# Side-chain changes in a minibinder against a YCII-related domain

The target is a YCII-related domain-containing protein from Actinomycetota.

Target sequence: MRWSVGFVAEGDPATDAVVTMDEVVELADAVAPLNGIATGGNSTRYGAQIVVEAETREEAIARGRAQFDAAVVKAGLPGYPVVREEAISEFEDMMGEP

Starting binder sequence: SPFGYTVMEVIRGLIANIAQLAKQVIPEDSELFKELVAAAAGKKTKKEMISILEKFYRVLEEEDKKPMGDIFRETIESNMANIQIIIKELSQ

This is the structural model for those sequences.
Amino acid sequence: MRWSVGFVAEGDPATDAVVTMDEVVELADAVAPLNGIATGGNSTRYGAQIVVEAETREEAIARGRAQFDAAVVKAGLPGYPVVREEAISEFEDMMGEP
Amino acid sequence: SPFGYTVMEVIRGLIANIAQLAKQVIPEDSELFKELVAAAAGKKTKKEMISILEKFYRVLEEEDKKPMGDIFRETIESNMANIQIIIKELSQ
């Protein structure tokens, strides 16, 4: 079963560095092999949406988080805390399919 | 990179990210998807890039009206904002 798994990491806007558009491009490059999409930039916030194979939502979030954390390191972004996560299955996306 | 990206390198990288979003919103065999991929590859003029991005922005506007997960909506809206930034830069 495929899942679209999203993560948002957020720094403290008062004290942490702004994430640049260069850094968003680095994150986009790092998640592209995961069929991923980067978000954020020009703020203390960044994130990604990643496609994960899993049998449960909990498994999808756990596998996706490991992949997201690795992508953040690869992209050289500051390790801001992950404050939001979600997983949407391909069945939930199709609205009422089996 | 220790020397950073050029403006056009950033733009093409952001368009490549937009094309990843497009895989989930429009068919990969559509003309618009192929245009986005070509734009990310540097195969379009600035005016062509603007036209392609305006078309996809309209697609995302319609997609944003649908029910979806909160983070996926943020992904759509973040990429819509990036499209506007790119168009502004290309229009200089």

All structures and effects on binding described here are computed rather than measured.

## I71Y

Here is what I71Y does to the starting binder, the first template: it sharply lowers predicted affinity. Ile71, in binder helix 4, rests on target strand residues Gly6, Val8, Arg84, Glu85 and Glu86, and its backbone hydrogen-bonds to Glu86. Tyrosine may be too bulky for this site, though the variant cannot be placed reliably.

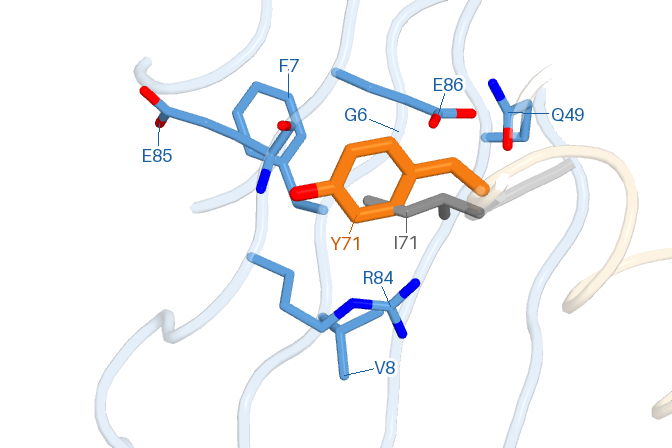
I71Y laid onto the template's pose, with the old side chain gray, the new one orange, and target residues including Gly6, Val8, Arg84 and Glu86 blue. These views use one predicted model apiece and draw its polar contacts as dashes; the text follows the consensus of the predictions, so the two can differ.

## L21I and S78N

When L21I and S78N are introduced, the modelled complex is much weaker. In helix 1, binder position 21 still meets target Ile37; in helix 4, position 78 still touches target Thr39 and hydrogen-bonds to the Gly40 backbone. These preserved contacts leave the loss unexplained.

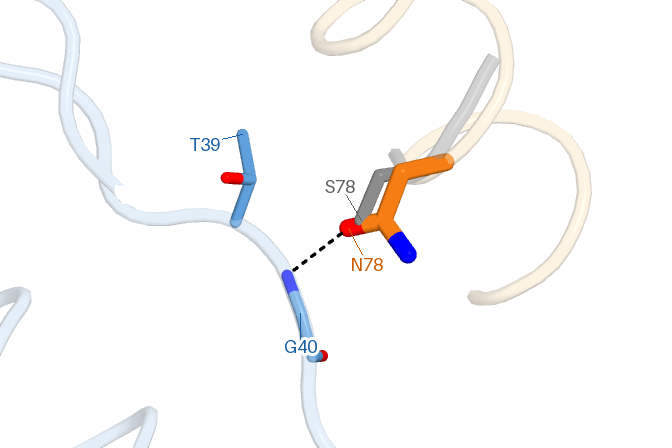
S78N beside target Thr39 and Gly40.

## V10N

The predicted effect of V10N on binding is unfavorable. Val10, in binder helix 1, lies against target Met21, whereas asparagine hydrogen-bonds to target Asp22 instead. The polar bond seems a poor exchange for hydrophobic packing.

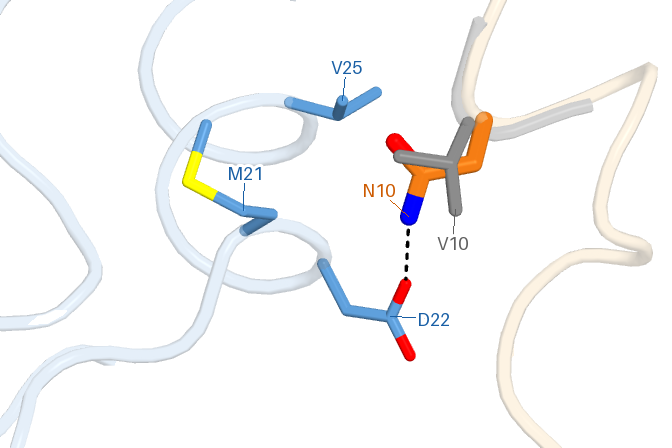
V10N with target Met21, Asp22 and Val25.

## V10Y and G13M

All told, the design with V10Y and G13M is expected to bind far more weakly. Both new helix 1 side chains reach target Val25, and the tyrosine leaves target Met21 for Asp22. Binder Tyr5 loses its packing against target Asp22 and Glu26, suggesting that the combined bulk crowds it out.

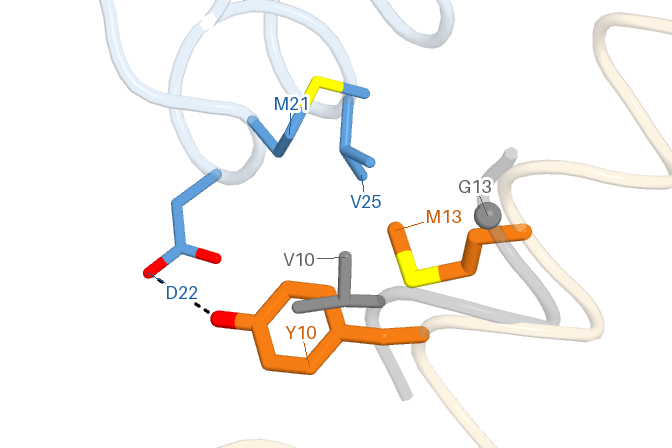
V10Y and G13M with target Met21, Asp22 and Val25.

## K23S

K23S leaves this binder's predicted affinity about the same. Lys23, in binder helix 1, only grazes target Asn35, and serine finds no lasting partner, so little appears to be at stake. The starting binder remains the template.

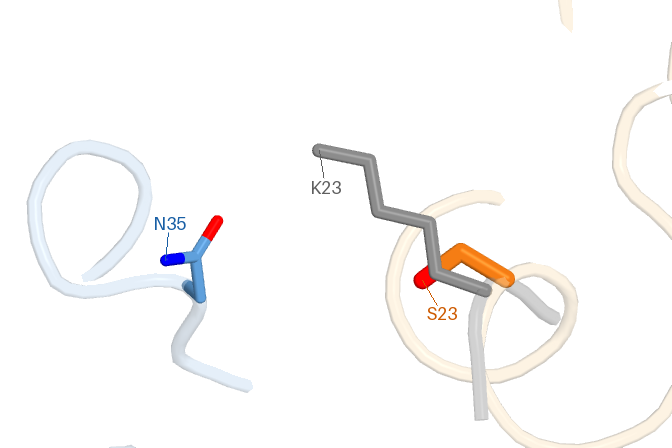
K23S near target Asn35.

## G69S and D70E

With G69S and D70E introduced, the modelled complex is tighter. Where glycine made only glancing contact, binder loop residue Ser69 hydrogen-bonds to target Glu86 and rests against Ile88. In helix 4, the longer binder Glu70 keeps the backbone bond to target Glu86 and adds a salt bridge to Arg84.

Elsewhere, binder Gln24 gains a hydrogen bond to target Gln49, binder Ile71 leaves target Val8, and binder Phe72 loosens from target Gln49 and Glu86. This design alone cannot divide the credit, and both changes enter the template.

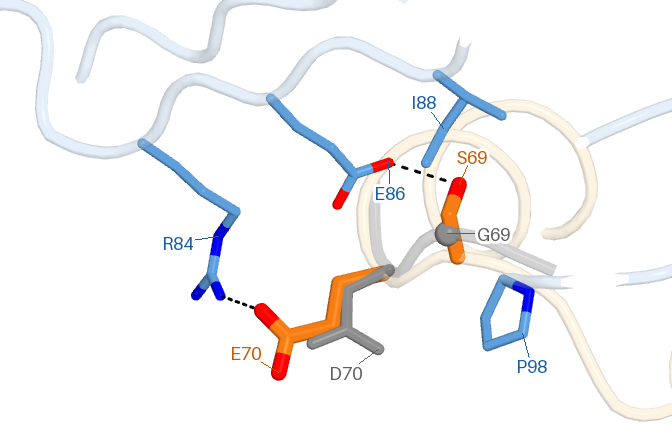
G69S and D70E with target Arg84, Glu86, Ile88 and Pro98.

## N17S and N79Y

For N17S with N79Y, the computed effect on binding is strongly unfavorable. Asn17, in binder helix 1, contacts target Ala28 and Ala38 and hydrogen-bonds to the latter's backbone, while Asn79, in binder helix 4, skims target Ile37 and Ala38. Serine may be too short or tyrosine too large, but no dependable pose is available to tell.

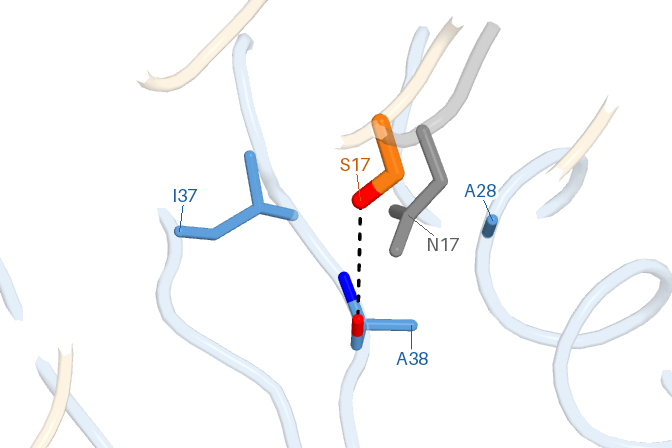
N17S with target Ala28, Ile37 and Ala38.

## V10E and N79L

Overall, the design with V10E and N79L is predicted to bind much more weakly. Neither new residue holds a target contact, and the binder shifts: its Asn17 picks up target Met21, Asp22 and Val25, while its Tyr5 releases target Asp22 and Glu26. A carboxylate plausibly suits neither hydrophobic Met21 nor its acidic neighbors on the target, although N79L may contribute.

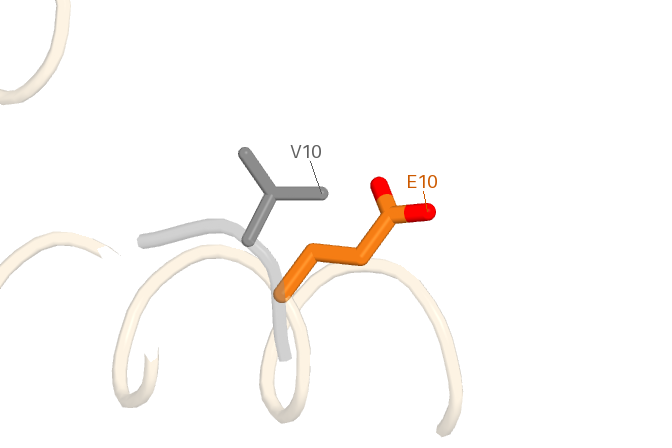
V10E with the template laid onto the new pose and no target residue close enough to draw.

## S69G and F72W

Together, S69G and F72W lower this binder's predicted affinity. Trp72, in binder helix 4, gains packing against target Ile37 and Gln49 and a backbone bond to Glu86. However, glycine gives up the serine's hold on target Glu86 and Ile88, and binder Gln24 loses its bond to target Gln49. These losses may outweigh the gains.

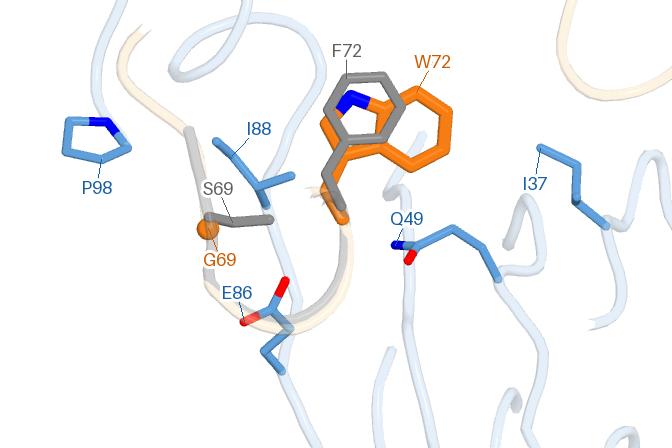
S69G and F72W with target Ile37, Gln49, Glu86 and Ile88.

## F3R

When F3R is introduced, the predicted complex is tighter. Phe3, in the binder's N-terminal loop, has no stable target contact. Arginine lies along target Asp22 and Glu26, forms a salt bridge with Glu23 and hydrogen-bonds to the backbones of Ala75 and Gly76. A positive charge suits this acidic patch, though removing the phenylalanine could itself be the benefit. F3R joins the template.

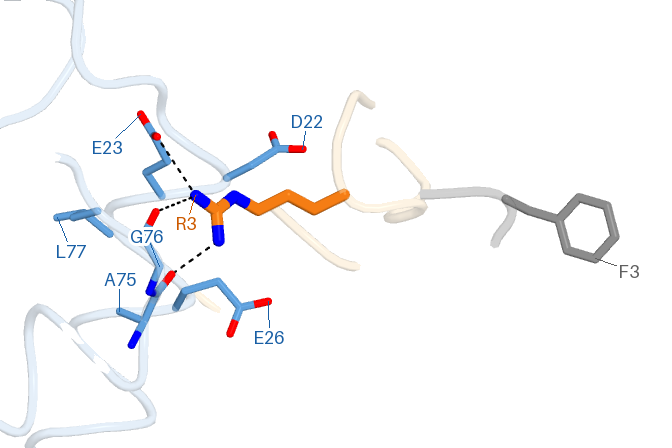
F3R with the template laid onto the new pose, beside target Asp22, Glu23, Glu26, Ala75 and Gly76.

## E70V

The computed effect of E70V on binding is essentially null. In the current template, binder Glu70 bonds through its backbone to target Glu86 but also brings a like charge close to it. Valine leans on target Arg84 instead, so the lost bond and relieved repulsion may cancel. The template keeps glutamate.

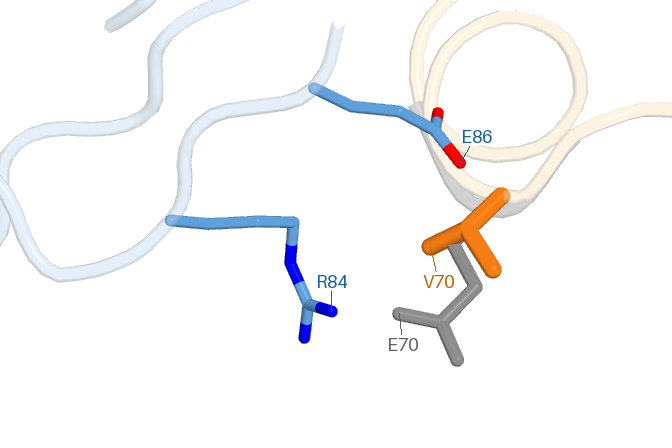
E70V with target Arg84 and Glu86.

## N79Q

On balance, the N79Q design is expected to bind much as the template does. The longer amide reaches the backbone of target Ala38, but binder Ser69 and Glu70 lose their hydrogen bonds to target Glu86, possibly offsetting the gain. The change is not retained.

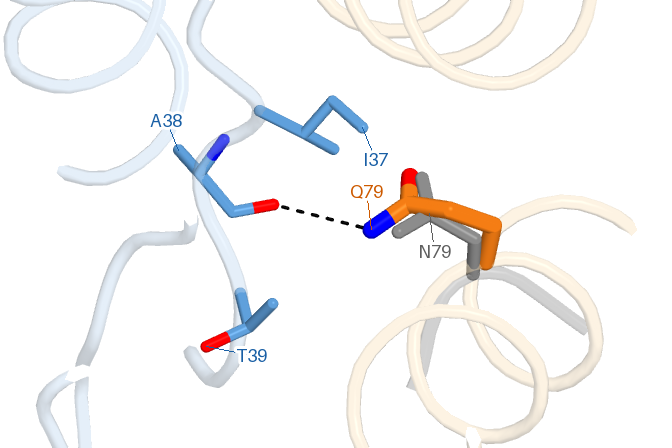
N79Q with target Ile37, Ala38 and Thr39.

## L14P

Here is what L14P does to this binder: it greatly lowers predicted affinity. Leu14, in binder helix 1, covers target Met21, Val24 and Val25, of which proline keeps only Val25. Binder Arg3 and Tyr5 also lose contacts. Proline probably both shrinks the hydrophobic contact and, lacking a backbone NH, disturbs the helix.

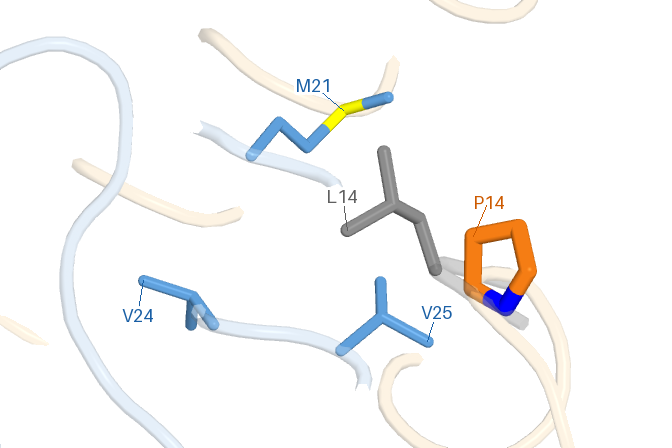
L14P with target Met21, Val24 and Val25.

## S69R

Once S69R is introduced, the modelled complex is weaker. Arginine spreads over target Glu86, Ile88 and Pro98 without replacing the serine's hydrogen bond, and binder Gln24 again loses its bond to target Gln49. A small polar residue seems to fit this loop better.

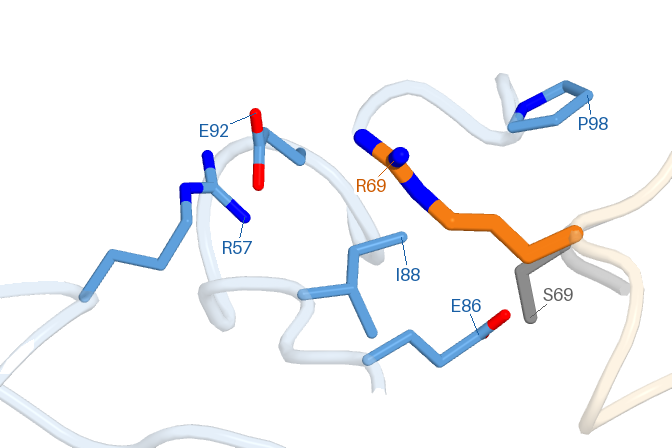
S69R with target residues including Glu86, Ile88 and Pro98.

## P2F and E70R

The prediction for P2F with E70R is strongly unfavorable for binding. Binder loop residue Pro2 only brushes target Asp22, while binder Glu70 has its backbone bond to target Glu86; neither replacement keeps a steady contact. The binder moves, costing its Arg3 and Leu14 some contacts. Repulsion between the new arginine and target Arg84 is conceivable, but the changes cannot be separated.

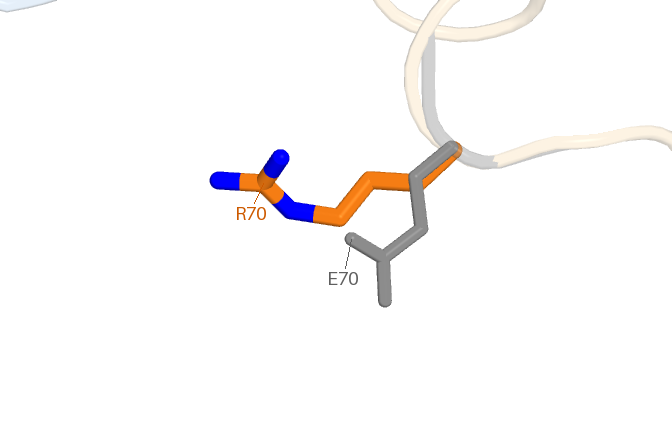
E70R with the template laid onto the new pose and no target residue within drawing distance.

## R3E

All told, the R3E design is predicted to bind about as well as the template. Glutamate keeps none of the arginine's target contacts, so contacts do not explain this result. It suggests that F3R helps more by removing phenylalanine than by adding a salt bridge. Arg3 stays in the template.

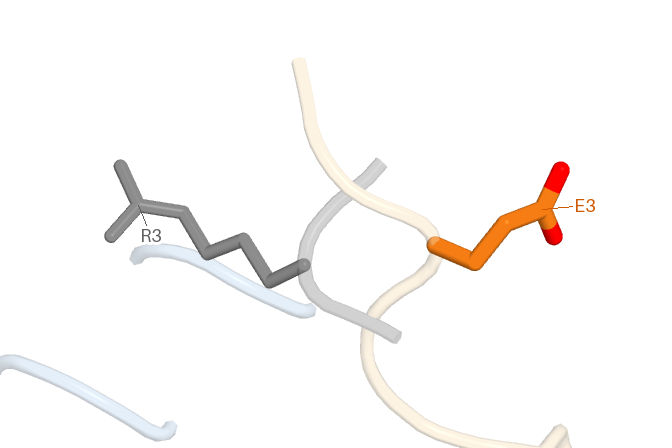
R3E with the template laid onto the new pose and no target residue near enough to show.

## K66I and E70D

K66I and E70D together leave predicted affinity roughly unchanged. Binder loop position 66 has no lasting target contact either way, and aspartate reproduces both the backbone bond and the like-charge approach to target Glu86. Binder Ser69 loses its hydrogen bond to that residue at no evident cost. Neither change is kept.

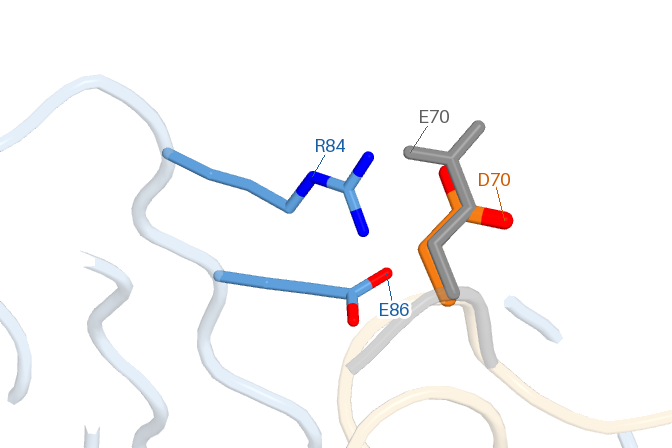
E70D with target Arg84 and Glu86.

## V10Y and L14T

When V10Y and L14T are introduced, the predicted complex is weaker. Binder Tyr10 still rests on target Met21, but binder Thr14 scarcely reaches target Met21 and Val25. Losing leucine's hydrophobic reach is a plausible cause, though the tyrosine may share responsibility.

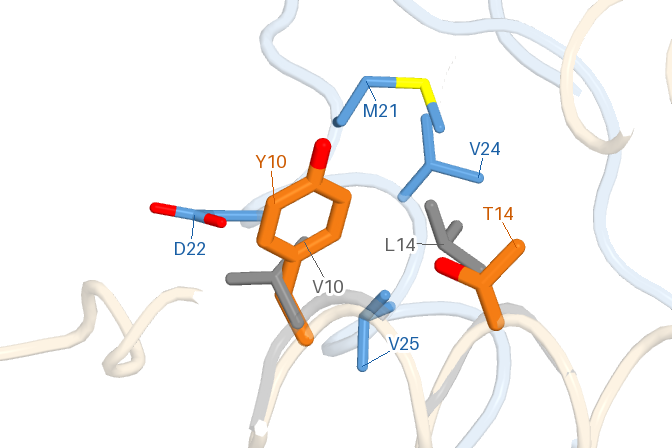
V10Y and L14T with target Met21, Asp22, Val24 and Val25.

## The final template and what the predictions favor

The best design carries F3R, G69S and D70E. It is predicted to bind far better than the starting binder, and its interface is modelled with confidence.

Final binder sequence: SPRGYTVMEVIRGLIANIAQLAKQVIPEDSELFKELVAAAAGKKTKKEMISILEKFYRVLEEEDKKPMSEIFRETIESNMANIQIIIKELSQ

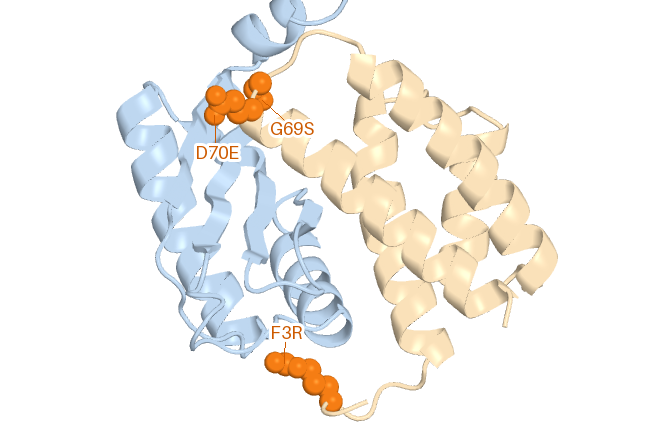
The final complex, with the target pale blue, the binder pale orange and the side chains from F3R, G69S and D70E as orange spheres.

Against the target's helical patch of Met21, Val24 and Val25, the predictions favor aliphatic binder residues: a compact valine at 10 and a leucine at 14. Nearby, binder Tyr5 hydrogen-bonds to target Glu26, though it is never varied.

Along the target's strands, they favor binder Ile71 and a small polar Ser69, whose advantage is not explained by its hydrogen bond alone. Binder Asn17 and Ser78 bond to the target backbone and binder Leu21 covers target Ile37, but the case for keeping them rests on paired changes. Binder Gln24 and Thr75, bonded to target Gln49, and binder Glu74, paired with target Arg45, also support the modelled interface but are untested. Binder position 3 accepts arginine or glutamate, and position 70 an acidic residue or valine.

The predictions disfavor binder tyrosine at 71, proline at 14, asparagine at 10, arginine at 69 and phenylalanine at 3, and, less certainly, added bulk around positions 10 and 13.